Biochemist: The target is a chemotaxis phosphatase CheX-like domain-containing protein from Geodermatophilaceae.

Target sequence: MTTAQTQAQPVSTLLDPATVQSIADEVWPSLVGDGEAFVPVPVAPPAEVVSAWVDIVGPWTGSVVLTCSPATARALTENVLMSRPPAVVDDEDVADALGELANVLGGNIKSVLPGESRLGLPRIGTAPPRGRLDDVCALVGQWRGDFLTITVQGTAPHPSGTEVPQ

Starting minibinder sequence: SQAIIEALEAKVRVLKAKIHQVQLQIRFNERYAKEVDPGDYRAIMKSLYEQLADLQGQLAEAIAALEAELAKQ

All structures and binding effects here are computed predictions, not experimental measurements.

What does the binder substitution K18N do?

Structural biologist: Lys18, in the binder's first helix, rests against the target's Ser30. The variant scores below the starting design, which remains the parent sequence. No reliable bound arrangement emerges; asparagine may be too short to cover Ser30 as lysine does.

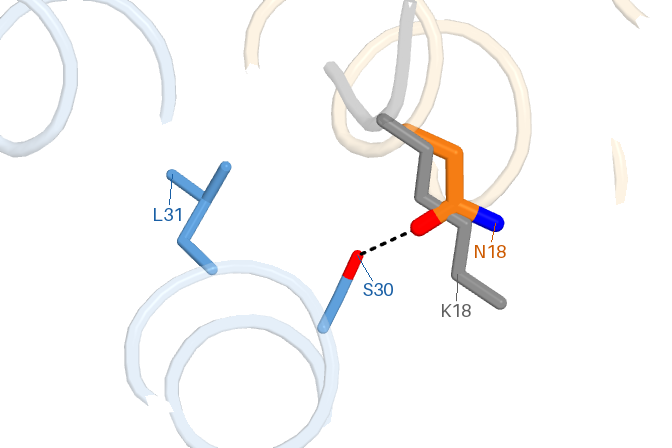
K18N beside target Ser30 and Leu31, with the old side chain gray, the new one orange and target residues blue. Here and below, any dashes link polar atoms that lie close in one sampled model; some don't hold up in repeat predictions, and the text doesn't count them.

Biochemist: What about L24N, further along that helix?

Structural biologist: Leu24 lies against the target's Asp96 and Glu100. The substitution is predicted to be damaging, and the binder's placement becomes uncertain. Acidic side chains have hydrocarbon stems, which leucine probably covers better than a polar amide can.

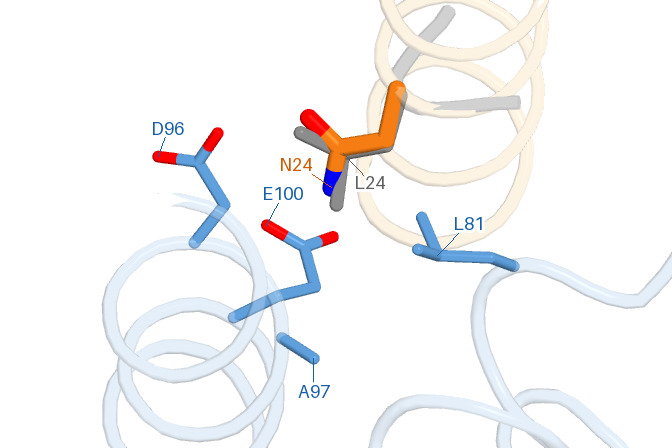
L24N with target Leu81, Asp96, Ala97 and Glu100.

Biochemist: And removing a charge with R31N?

Structural biologist: Arg31, also in the first helix, forms a salt bridge with the target's Asp93. Asparagine is expected to reduce affinity. There is no dependable complex to inspect, but a short, neutral side chain cannot supply that charge pairing, which may explain the cost.

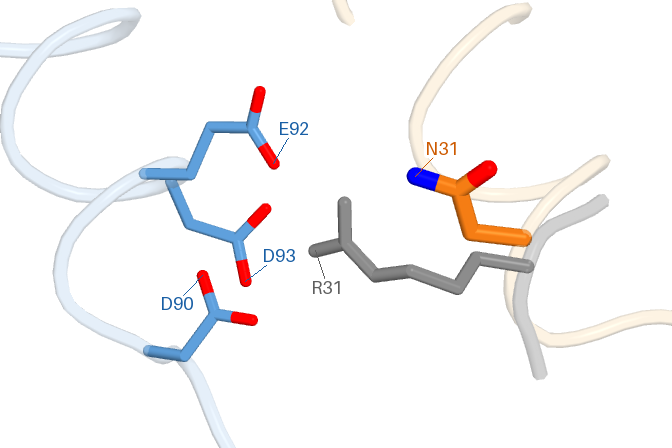
R31N with target Asp90, Glu92 and Asp93.

Biochemist: How does I44Y fare, on the binder's second helix?

Structural biologist: Ile44 leans on the target's Arg84. Tyrosine is predicted to be tolerated without benefit, so it is not kept. It only grazes the target's Met82, suggesting that the ring finds little to engage here.

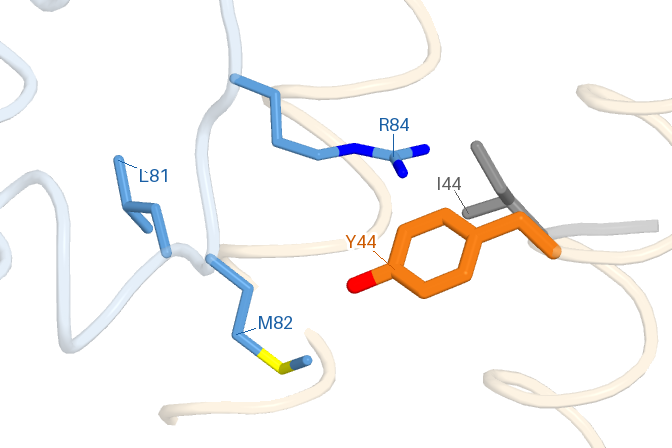
I44Y with target Leu81, Met82 and Arg84.

Biochemist: Back at position 18, what happens with K18T?

Structural biologist: This again replaces the lysine that meets the target's Ser30. The variant underperforms in silico and yields no trustworthy binding geometry. Threonine and asparagine are both shorter than lysine and uncharged, so either reach or charge could be what matters.

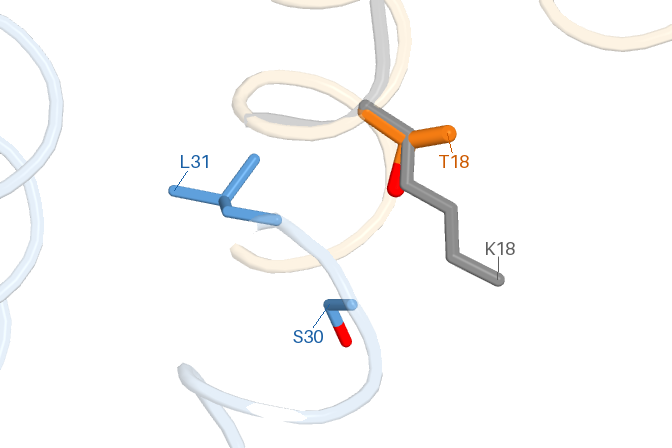
K18T laid onto the parent sequence's pose, with target Ser30 and Leu31.

Biochemist: What does H20R do?

Structural biologist: His20, in the first helix, sits against the target's Glu100 and hydrogen-bonds to it. Arginine scores level with the parent sequence, so histidine stays. The new side chain keeps the packing and forms a salt bridge with Glu100, but the cost of ordering and desolvating it may cancel that attraction.

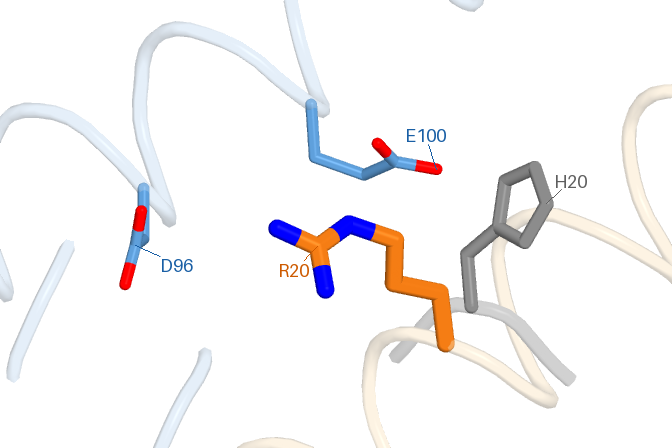
H20R with target Asp96 and Glu100.

Biochemist: And Q21S, next door?

Structural biologist: Gln21 touches the target's Leu31 and hydrogen-bonds to its backbone. Serine is predicted to be tolerated, though it is not adopted. It makes only glancing contact with the target's Leu31 and Val80, and the contacts do not explain why losing the bond costs so little.

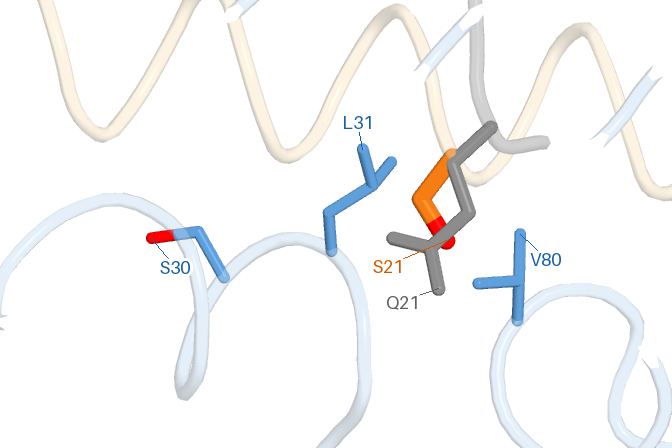
Q21S with target Ser30, Leu31 and Val80.

Biochemist: What about introducing an acid with I44E?

Structural biologist: The parent sequence still has Ile44 against the target's Arg84. The variant scores about the same and is set aside. Glutamate makes no lasting target contact despite the nearby positive charge. Taken with the tyrosine result, this suggests that position 44 is peripheral.

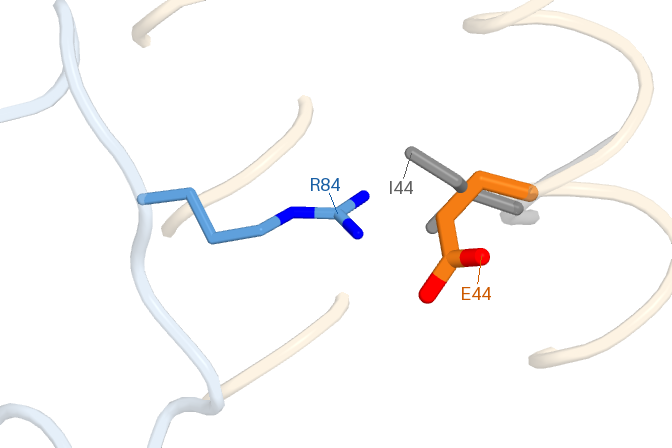
I44E with target Arg84.

Biochemist: How does A17N compare?

Structural biologist: Ala17, in the first helix, nestles against the target's Leu31 and Val104. The variant outperforms the parent sequence in silico and takes its place. Asn17 keeps the Val104 contact and hydrogen-bonds to the target's Asn108, plausibly helping by reaching a polar partner that alanine cannot use.

Elsewhere, binder Arg13 gains a salt bridge to target Glu26, while binder His20 and Arg31 meet target Val104 and Glu92, respectively. In exchange, binder Gln25 loses its bond to the target's Val80 backbone, and binder Phe28 leaves target Ala87 and Val89.

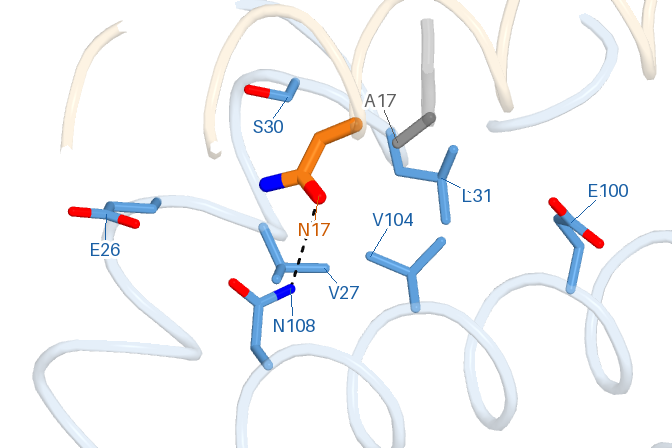
A17N with target Glu26, Val27, Ser30, Leu31, Glu100, Val104 and Asn108.

Biochemist: With Asn17 carried forward, what does Q25F do?

Structural biologist: Gln25, in the first helix, now rests on the target's loop residue Met82. Phenylalanine is predicted to be severely damaging, leaving no well-defined complex. Although methionine is a nonpolar neighbor, the site may lack room for a rigid ring.

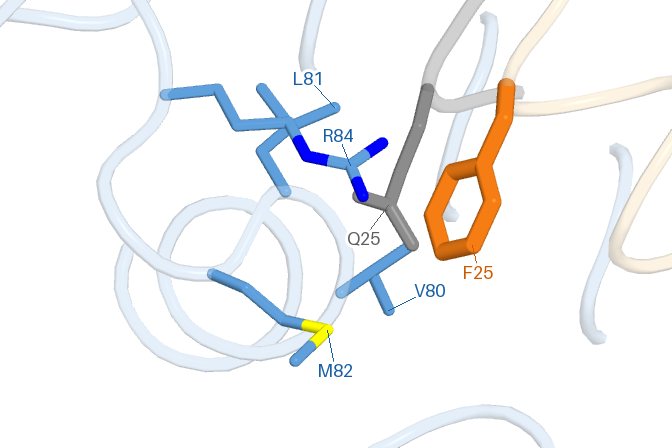
Q25F with target Val80, Leu81, Met82 and Arg84.

Biochemist: And Q25Y, whose ring carries a hydroxyl?

Structural biologist: The starting point is again Gln25 against the target's Met82. This variant scores far below the parent sequence and cannot be placed reliably on the target. A polar tip apparently does not make a ring a substitute for glutamine's flexible amide.

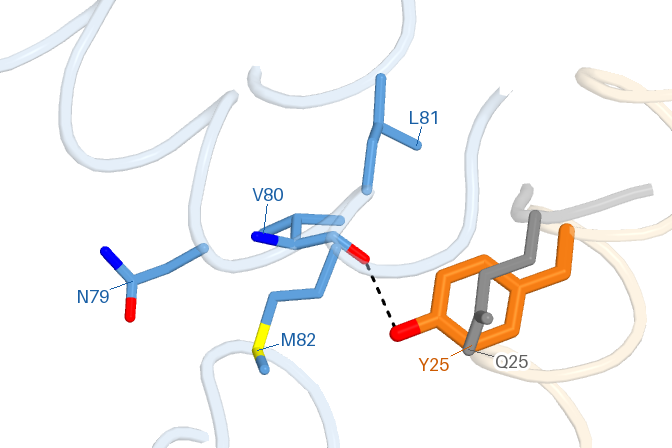
Q25Y with target Asn79, Val80, Leu81 and Met82.

Biochemist: What about Q25W?

Structural biologist: Tryptophan replaces the same glutamine beside the target's Met82 and is expected to reduce affinity sharply. The bound geometry is again unresolved. The three aromatic results point to a problem of bulk or shape, though that is an inference, and Gln25 stays.

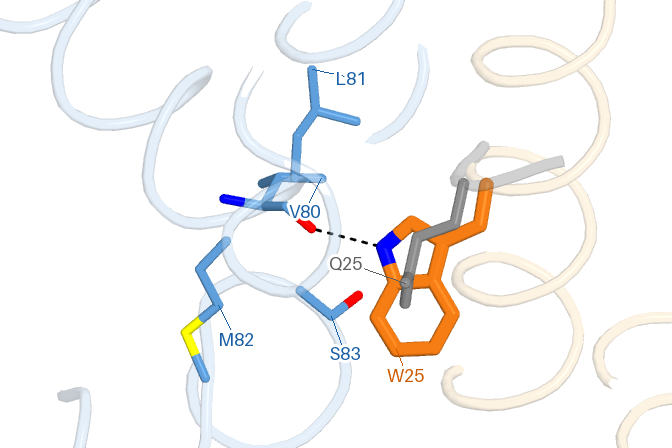
Q25W with target Val80, Leu81, Met82 and Ser83.

Biochemist: How does tryptophan do one position earlier, in L24W?

Structural biologist: Leu24 still contacts the target's Asp96 and Glu100. The variant scores below the parent sequence. Trp24 spreads over target Val80, Leu81, Asp96, Ala97 and Glu100 and hydrogen-bonds to Asp96. However, binder His20, Gln25 and Phe28 lose their packing against target Glu100, Met82 and Ser83, respectively. The large ring seems to gain its contacts at its neighbors' expense.

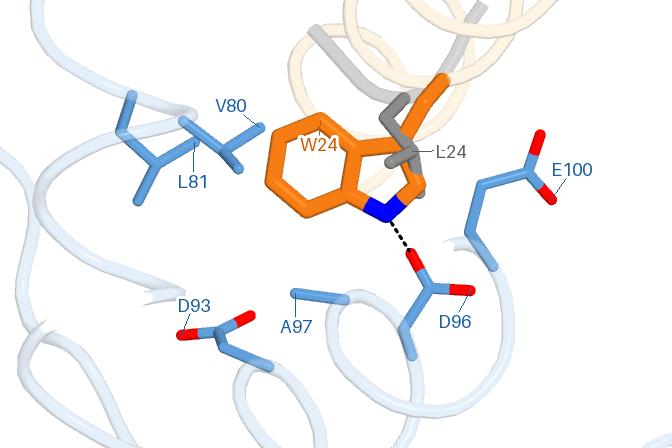
L24W with target Val80, Leu81, Asp93, Asp96, Ala97 and Glu100.

Biochemist: What happens with H20T?

Structural biologist: His20 currently hydrogen-bonds to the target's Glu100 and lies against both it and Val104. Threonine is predicted to be strongly advantageous, and this variant becomes the parent sequence. Thr20 fits against target Leu31 and Glu100.

Binder Asn17 switches its hydrogen bond from target Asn108 to Ser30, and binder Gln21 switches from the backbone of target Val80 to that of Leu31. Binder Arg13 gains packing with target Glu26, while binder Tyr32 loses packing with target Asp93. A compact side chain may let the helix settle more comfortably than histidine or arginine allows.

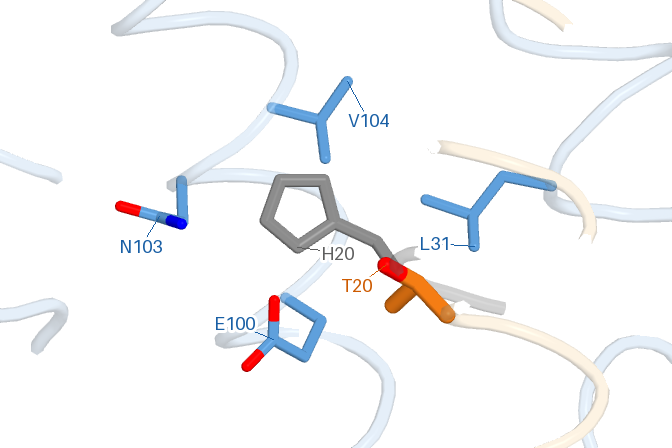
H20T with target Leu31, Glu100, Asn103 and Val104.

Biochemist: With Asn17 and Thr20 in place, what does F28N do?

Structural biologist: In this parent sequence, Phe28 reaches from the first helix to the target's Leu81, Ser83, Ala87, Val89 and Asp93. The variant underperforms badly in silico. Asn28 retains Leu81 and hydrogen-bonds to Asp93, but the loop contacts disappear. Binder Tyr32 gains packing with target Asp93, and binder Leu24 loses target Asp96. The new bond probably cannot repay the loss of a broad ring in a largely nonpolar pocket.

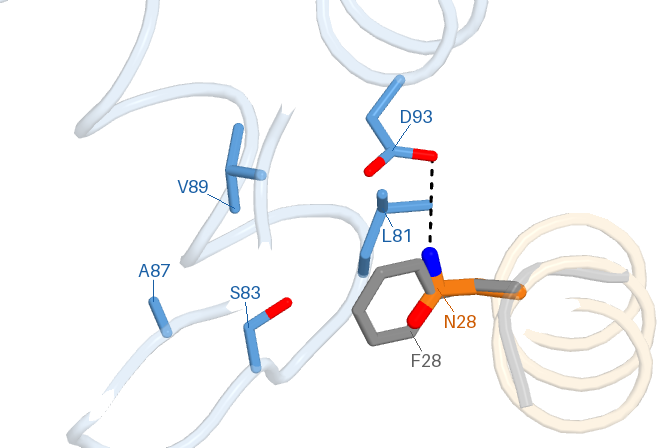
F28N with target Leu81, Ser83, Ala87, Val89 and Asp93.

Biochemist: And Y32H, a helical turn further on?

Structural biologist: Tyr32 touches the target's Ala87 and hydrogen-bonds to its Asp93. Histidine is expected to enhance affinity and joins the parent sequence. His32 gives up Ala87 but both bonds to and rests against Asp93.

Binder Arg27 gains a salt bridge to target Glu100, and binder Leu24 picks up target Ala97. Binder Arg31 gains packing with target Asp93 while losing a salt bridge to Glu92. The smaller ring may allow a closer fit along the target's acidic helix.

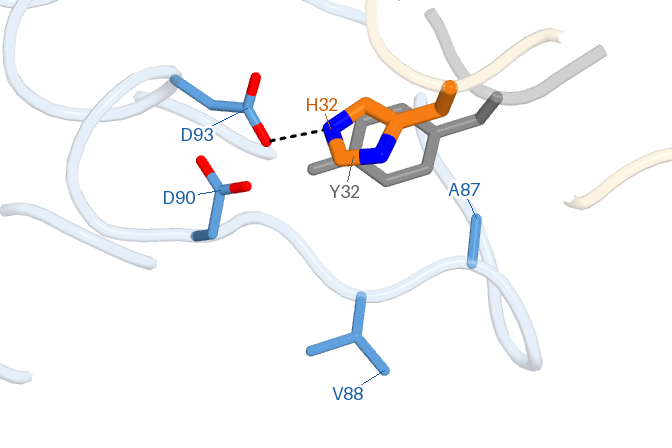
Y32H with target Ala87, Val88, Asp90 and Asp93.

Biochemist: What about T20V, exchanging a hydroxyl for a methyl?

Structural biologist: Thr20 contacts the target's Leu31 and Glu100. Valine is predicted to be tolerated, with no clear gain, so threonine stays. Val20 keeps those partners and adds the target's Val104. This suggests that a small, branched shape matters more here than the hydroxyl.

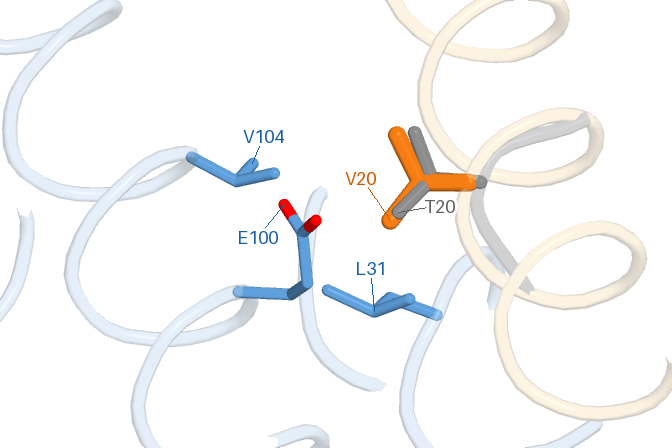
T20V with target Leu31, Glu100 and Val104.

Biochemist: How does L24P fare?

Structural biologist: Leu24 now covers the target's Asp96, Ala97 and Glu100. The variant scores far below the parent sequence. Pro24 retains only Glu100. Farther away, binder Val14 loses target Glu26 and Ser30, and binder Asn17 loses its bond to that serine. Proline lacks the backbone hydrogen that a helix needs, so distortion of the first helix could explain these distant losses.

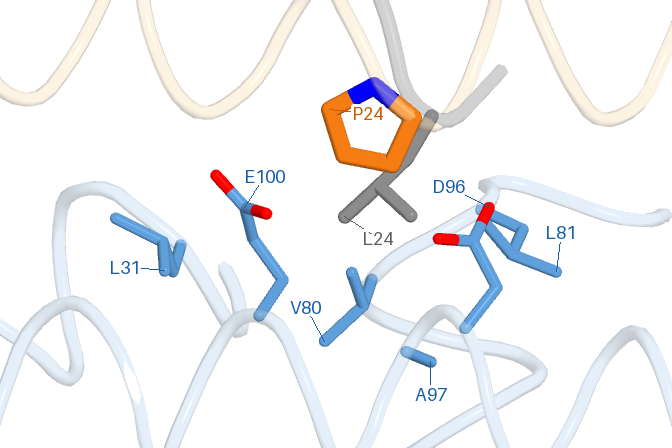
L24P with target Leu31, Val80, Leu81, Asp96, Ala97 and Glu100.

Biochemist: Which design ranks highest overall?

Structural biologist: The one carrying A17N, H20T and Y32H. It scores far above the starting design, and its interface is predicted with confidence.

Its sequence is: SQAIIEALEAKVRVLKNKITQVQLQIRFNERHAKEVDPGDYRAIMKSLYEQLADLQGQLAEAIAALEAELAKQ

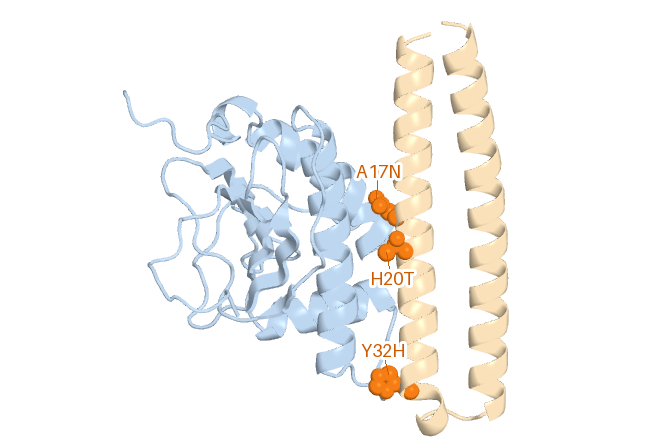
The whole final complex, with the target pale blue, the binder pale orange and side chains that differ from the start as orange spheres.

Biochemist: So what does this target want from a binder?

Structural biologist: The predictions favor an interface carried by the binder's first helix. At one end, binder Arg13 pairs with target Glu26, while binder Val14, Asn17 and Lys18 gather around target Ser30. A hydrogen-bonding asparagine is preferred to alanine at 17, and lysine to shorter, neutral residues at 18.

In the middle of that helix, they favor a small, branched threonine or valine at 20, a moderately sized nonpolar leucine at 24, and a flexible glutamine at 25 that can reach the target's Val80 backbone. Binder Phe28 supplies a broad ring for the pocket beside the target's Leu81.

Toward the other end, binder Arg27, Arg31 and His32 offer positive charges and hydrogen bonding to the target's acidic Asp93, Asp96 and Glu100. Binder positions 21 and 44 appear more forgiving.

The predictions argue against aromatic rings at 25, against asparagine, tryptophan or proline at 24, and against trading the ring at 28 or the charge at 31 for a short amide. Side chains that let the whole helix fit tend to fare better than those that add local contacts while displacing their neighbors.